# Minibinder variants against UPF0102 protein BD293_1423

The target is UPF0102 protein BD293_1423 from Rhodobacterales.

Target sequence: MRQARNYQAGLAAEASVLRHYLASGHSLLAQRYRGVHGEIDLVLQRGSDVIFVEVKKSRSFDAAALRLGAQQIDRIFQTASEFLGTQPQGQMTPARFDVALVNAHGEVSVLENALAA

Starting minibinder sequence: MEPPPSEEEMEEGAESLVEGLIEFLEYRGIRITVSRETLRRLARDALEAIVEAEREGGTAEELAEEYAKLLERYGATDLISPRQLLALIYLSD

In silico complex, binder last:
Amino acid sequence: MRQARNYQAGLAAEASVLRHYLASGHSLLAQRYRGVHGEIDLVLQRGSDVIFVEVKKSRSFDAAALRLGAQQIDRIFQTASEFLGTQPQGQMTPARFDVALVNAHGEVSVLENALAA
Amino acid sequence: MEPPPSEEEMEEGAESLVEGLIEFLEYRGIRITVSRETLRRLARDALEAIVEAEREGGTAEELAEEYAKLLERYGATDLISPRQLLALIYLSD
Repeated sequence: MRQARNYQAGLAAEASVLRHYLASGHSLLAQRYRGVHGEIDLVLQRGSDVIFVEVKKSRSFDAAALRLGAQQIDRIFQTASEFLGTQPQGQMTPARFDVALVNAHGEVSVLENALAA
Repeated sequence: MEPPPSEEEMEEGAESLVEGLIEFLEYRGIRITVSRETLRRLARDALEAIVEAEREGGTAEELAEEYAKLLERYGATDLISPRQLLALIYLSD
């Protein structure tokens, strides 16, 4: 019962984020894209740019769950590279990573290009 | 309303974030030019800022601005950007 409620809450957050991006002129390429190395919540397009989005709800702080983001970032990069390999321009495709945050009220706040170096 | 994290929870989270930050910097090939103690203080302040922002409804952009001040305070602007630090915390599940 709790797992089903958490699953539905996660779907609602992703839907809110998708609506946010669609309203700003993006189109959906994939949802919950699963590659060999991991999964990306949303893959969108605007013009020639591909936007990879990770959706995070407003978190209840859990210190024990604060674990290594570097490994997750690496898996996200590898999964994104796999997706780009399916695109006409391959690895030359203009792309960015966004982190979309959803608060308890369903409001979306986007950290654009959050993984750029 | 959920209770704020305990002091022990904040310290445990800060240690976990330090480990994640070191791993991220090593993955990116970035030389760590500050002490582990400085990283721990930075991590603690970064987590406190998130806890406060979530209680007050702050935006990601406002939080990134606070992170820019923290990075400057601790002499860490050459290690990681405010956006990267914020992403690291949110992606560390």

Every structure here is predicted, and every effect on binding is computed from those models rather than measured.

## Helix 4 and the target's strands

When R83P+L86Y is introduced into the starting design, the first incumbent, predicted binding declines. In the incumbent, both helix 4 residues rest on the target's strand residue L111, and R83 hydrogen-bonds to the backbone of target E112. The candidate has no reliable pose. Proline cannot donate that bond and tyrosine brings a hydroxyl to a nonpolar surface, so either mutation could be responsible.

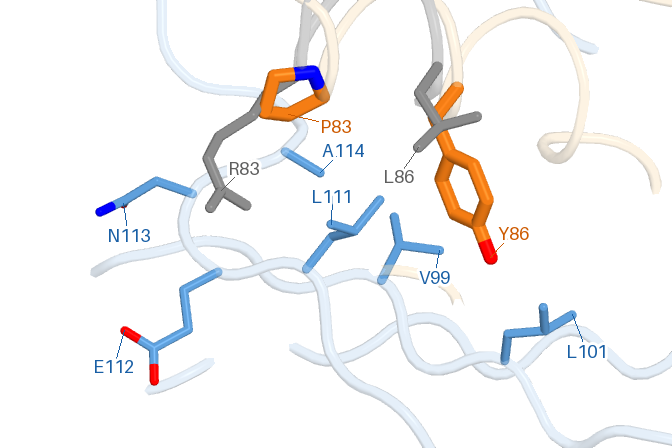
R83P+L86Y near target V99, L101, L111 and E112, with old side chains gray, new ones orange and target residues blue. Only one of the repeated predictions is pictured each time, with dashes for its possible hydrogen bonds; the text goes by what most predictions agree on, which may be fewer bonds.

With S16→L + L91→F, the binder is predicted to rank below the incumbent. S16 on helix 1 only grazes target L66, whereas L91 on helix 4 nestles among target E54, I73, I76, V99 and L115. A rigid ring may fit that hollow poorly, but the new complex is too uncertain to separate this from the added bulk at position 16.

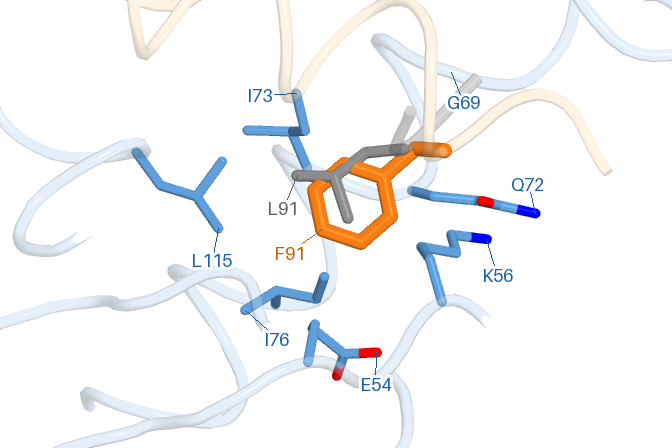
L91→F among target E54, I73, I76 and L115.

If the binder takes on Q84→E + S92→D, its engagement with the target is expected to be impaired. Both original helix 4 residues hydrogen-bond to target backbone, Q84 at A116 and S92 at R67. No dependable pose emerges. Carboxylates cannot donate hydrogen bonds as an amide or hydroxyl can, which may account for the decline.

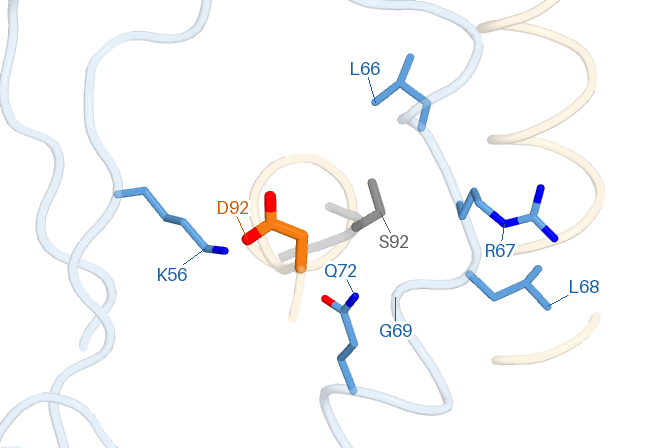
S92→D, laid onto the earlier design's pose, near target K56, L66, R67 and G69.

When I89→E + Y90→T enters helix 4, modelled binding weakens. Binder I89 brushes target L66, and binder Y90 lies against target L101. The new contacts cannot be read with confidence, though adding a charge near one leucine and removing a ring from the other plausibly costs nonpolar packing.

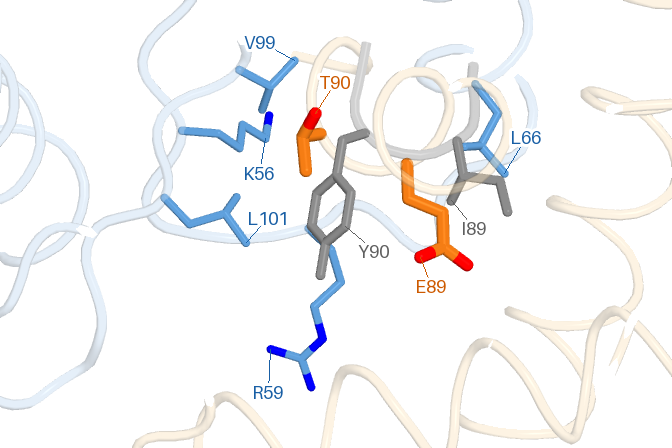
I89→E + Y90→T near target K56, R59, L66 and L101.

## Helices 1 and 2 alongside helix 4

With S16→V + E54→V, the candidate falls below the incumbent in predicted binding. The binder's E54, on helix 2, leans on target R59, and valine has neither its reach nor its complementary charge. Valine also favors helices only weakly, a possible cost at both sites. Without a trustworthy pose, the cause stays open and the starting design stays in place.

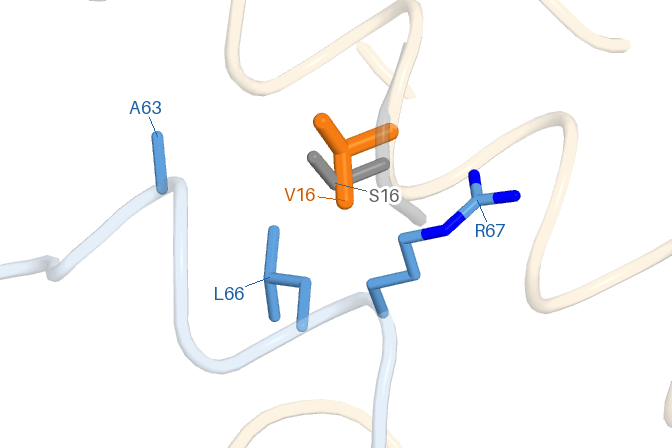
S16→V beside target A63, L66 and R67.

If the binder takes on L86→F, its engagement is predicted to be greatly enhanced. Leucine at this helix 4 position reaches only target L111, while phenylalanine spans target V99, L101 and L111. The broad ring appears to cover this hydrophobic strand surface more fully.

Elsewhere, binder S16 gains hydrogen bonds to target R67 and the backbone of target A63, while binder F24 leaves target I73 and binder S92 releases target R67. This candidate becomes the incumbent.

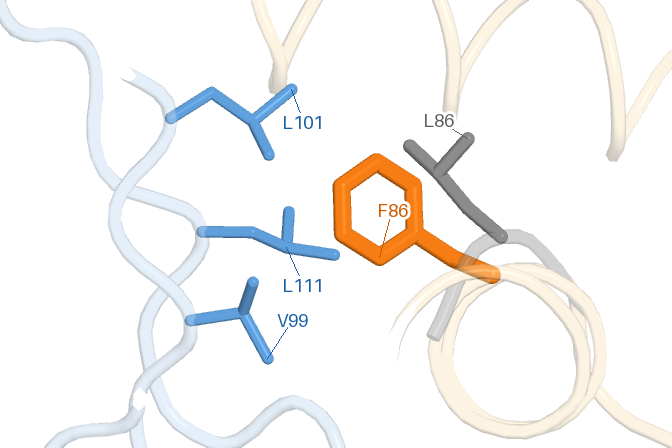
L86→F with target V99, L101 and L111.

When S16→A + R83→E is introduced, predicted binding holds about steady. Alanine gives up serine's hydrogen bonds but sits against target A63, L66 and R67. Glutamate loses the bond to the backbone of target E112, yet touches target L111 and A114. Both mutations may be neutral, or their effects may cancel. Neither is carried forward from this candidate.

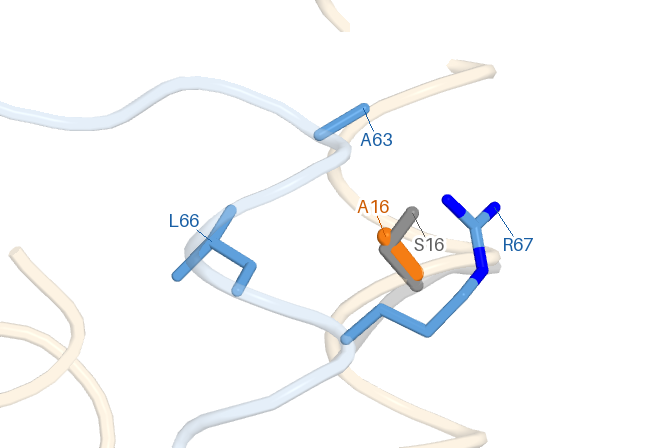
S16→A beside target A63, L66 and R67.

## The rim around helices 2, 3 and 4

With A53→Q + G58→E, the binder is expected to rank below the incumbent. Neither position, on helix 2 and the following loop, holds a steady target contact before or after, so local contacts do not explain the result. The distant binder S16 loses its hold on target R67, and replacing a flexible loop glycine may have shifted the fold.

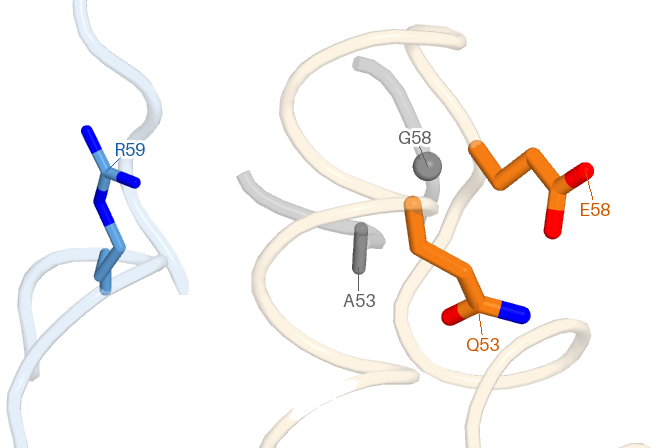
A53→Q + G58→E with target R59.

If the binder takes on E61→A + Q84→Y, its modelled engagement is impaired. Position 61 on helix 3 only skims target L111 in either form. Binder Q84 lightly touches the target's C-terminal loop, whereas tyrosine settles on target I73 and L115. Meanwhile, binder S16 trades its hydrogen bonds to target A63 and R67 for a backbone bond at target L66. The extra packing may come at the price of a poorer fit elsewhere.

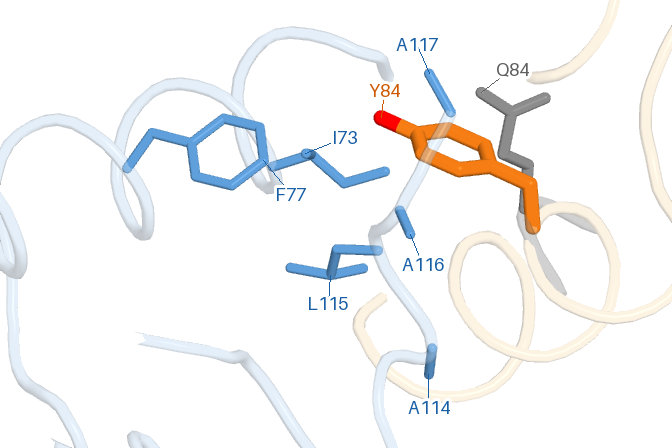
Q84→Y near target I73, F77, L115 and A116.

## The contact faces of helices 4 and 1

When G57→S + F86→W is introduced, predicted binding declines sharply. The binder's loop residue G57 has no lasting target contact, while F86 covers target V99, L101 and L111. The candidate cannot be placed reliably. Tryptophan may be too large for that patch, although losing the loop glycine could also contribute.

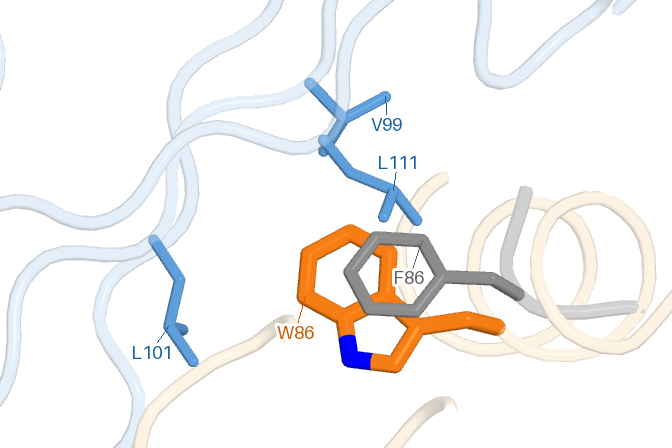
F86→W with target V99, L101 and L111.

With G20→Y + S81→M, the binder is predicted to rank far below the incumbent. G20 on helix 1 lies just within reach of target L66, R67 and A70, and the binder's loop residue S81 grazes target A116 and A117. The new pose is uncertain. A tyrosine in place of glycine could hold helix 1 away from the target, but the methionine's share is unknown.

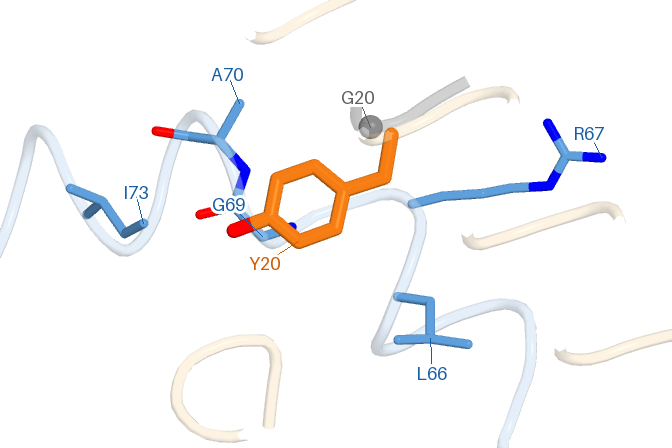
G20→Y near target L66, R67, A70 and I73.

If the binder takes on S16→Q + Y90→K, its engagement is expected to be severely impaired. Binder S16 hydrogen-bonds to target A63 and R67, and binder Y90 rests on target K56 and L101. No convincing complex forms in the model. Glutamine may be too long for the first site, and lysine at the second would put positive charge beside target K56.

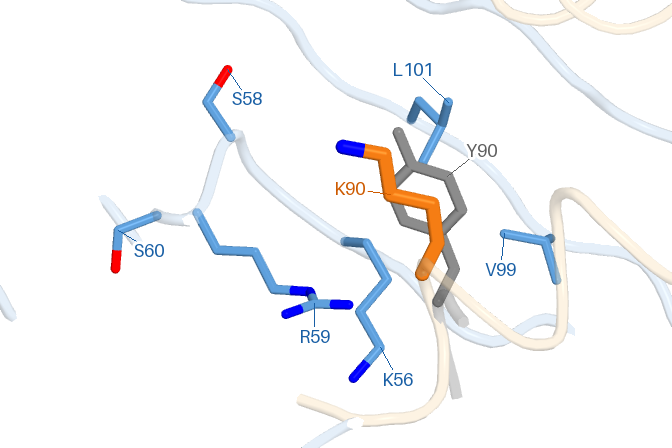
Y90→K near target K56, R59, V99 and L101.

When S16→A + A87→S is introduced, predicted binding improves. A87 on helix 4 makes only glancing contact, whereas serine hydrogen-bonds to the backbone of target A114. Binder A16 again fits against target A63, L66 and R67. Binder F24 regains target I73 and binder I50 and V51 meet target F61, though some packing is lost, including binder L91 on target L115.

The new hydrogen bond is a plausible source of the gain, but neither mutation is tested alone. Both join F86 in the new incumbent.

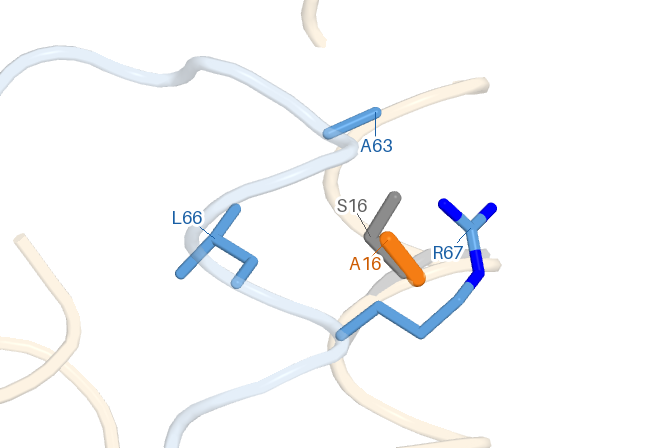
S16→A with target A63, L66 and R67.

With F86→G, the candidate drops far below the incumbent in predicted binding, and its pose becomes unreliable. Glycine removes the whole side chain covering target V99, L101 and L111, and may also loosen helix 4. This single mutation supports the view that the ring anchors the interface.

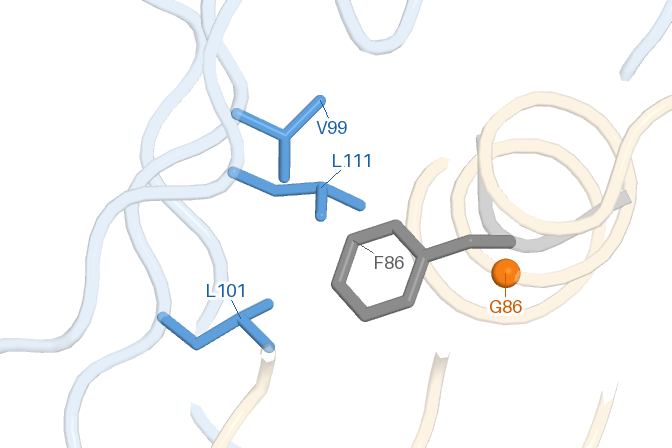
F86→G with target V99, L101 and L111.

## The surface around target F61 and L66

If the binder takes on L17→W, its engagement is predicted to be badly impaired. Leucine at this helix 1 position scarcely reaches target L66, and tryptophan makes fuller contact with it. However, binder A16 loses target A63 and R67, and binder E19 stops packing against target R67. The large ring seems to prop its neighbors away from their partners.

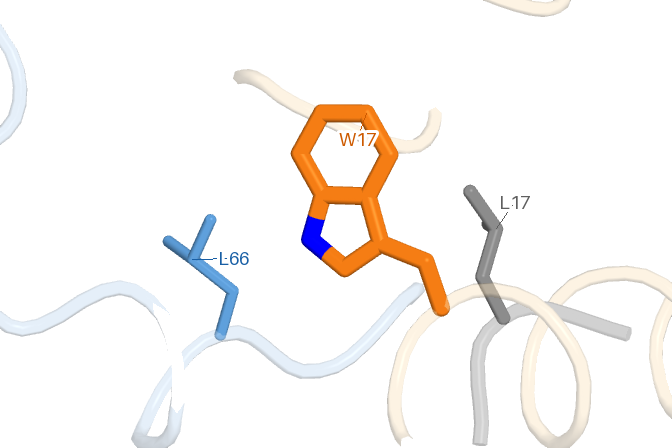
L17→W beside target L66.

When L47→Y is introduced on helix 2, modelled binding falls steeply. Leucine bridges target F61 and L66, while tyrosine keeps only F61. Helix 1 also rearranges: binder A16, E23 and F24 lose their packing on target R67, A70 and I73, respectively. New contacts at target A65 and A70 do not compensate, suggesting that the longer, rigid side chain changes how the binder sits.

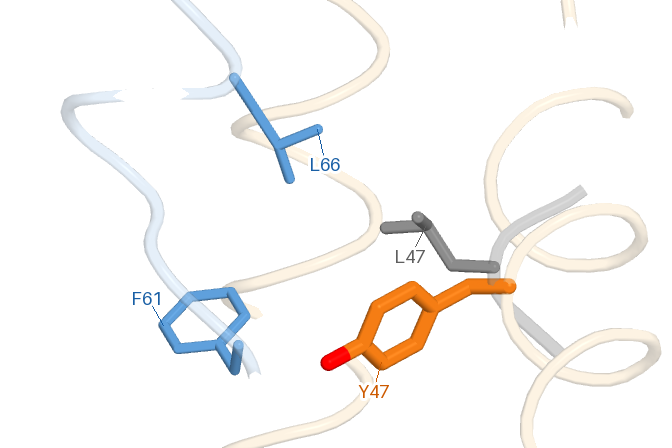
L47→Y with target F61 and L66.

## The target's loops and the helix at R67

With S87→V, the binder is expected to rank below the incumbent. Valine touches target I73, A114 and L115 but cannot make serine's hydrogen bond to the A114 backbone. Nearby, binder S81 loses its bond to the backbone of target A116. The backbone of this target loop appears better served by a small hydroxyl than by added nonpolar bulk.

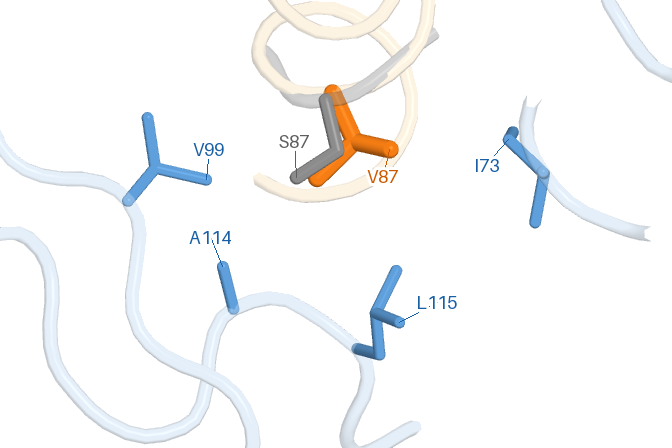
S87→V among target I73, V99, A114 and L115.

If the binder takes on A16→I + D93→T, its computed engagement is strongly impaired. The binder's terminal D93 forms a salt bridge with target R59, which threonine exchanges for a backbone hydrogen bond at target S60 and contact with target L66. Isoleucine keeps target A63 and L66 but loses R67, and binder E19 loses its salt bridge to that arginine. Either broken charge pair could matter.

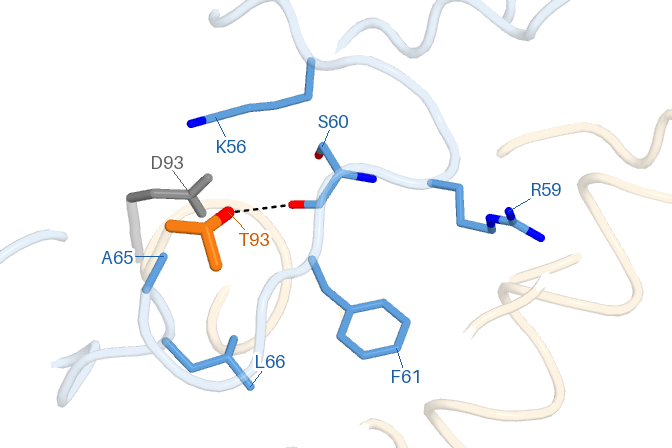
D93→T near target K56, R59, S60 and L66.

When A16→Q + L47→M is introduced, predicted binding declines greatly. Glutamine loses alanine's contact with target R67, and methionine holds target F61 but not L66. The salt bridge from binder E19 to target R67 disappears, as does helix 1 packing from E23 and F24 onto target A70 and I73. These losses echo earlier candidates at each position, so neither mutation can be singled out.

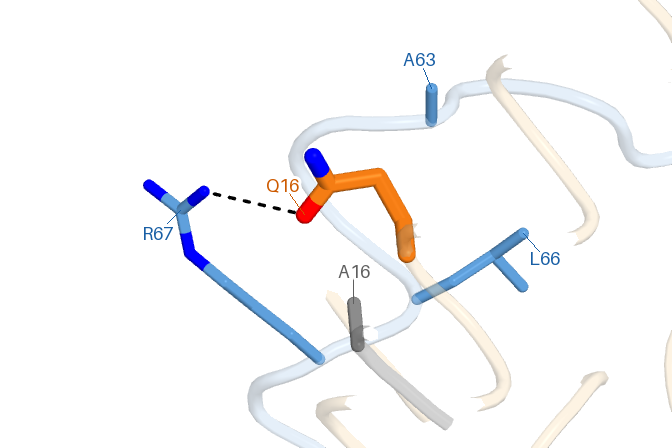
A16→Q beside target A63, L66 and R67.

## The whole interface

The best design carries S16→A + L86→F + A87→S. It ranks far above the start in predicted binding, and its interface is modelled with confidence.

Final sequence: MEPPPSEEEMEEGAEALVEGLIEFLEYRGIRITVSRETLRRLARDALEAIVEAEREGGTAEELAEEYAKLLERYGATDLISPRQLFSLIYLSD

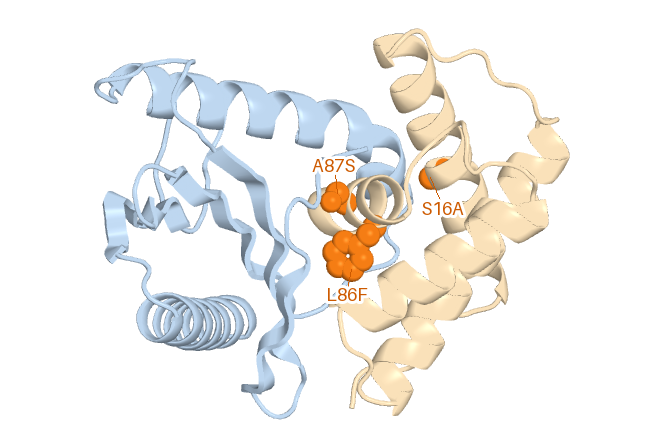
The final complex, with the target pale blue, the binder pale orange and side chains that differ from the start as orange spheres.

The predictions favor a binder whose helix 4 covers the target's hydrophobic strands. The clearest preference is phenylalanine at binder position 86, across target V99, L101 and L111. Leucine covers less, glycine fares far worse, and tyrosine and tryptophan appear only in losing pairs. Serine at 87 is preferred to valine, probably because it bonds to the backbone of target A114. The best design also keeps L91 against target I73, I76 and V99, and Y90 against target K56 and L101, although the evidence for both comes from paired mutations.

On helices 1 and 2, the models favor modest side chains. Binder L47 bridges target F61 and L66, which neither tyrosine nor methionine does. Alanine or serine suits binder position 16, and every candidate with something larger there ranks lower, always alongside a second mutation. Acidic residues at binder positions 19 and 93 pair with target R67 and R59.

The predictions disfavor large rings at binder positions 17 and 47, and possibly at 20, and they suggest caution in replacing the loop glycines at 57 and 58. A new contact can displace several existing ones, so added bulk is favored only where the rest of the binder stays well seated.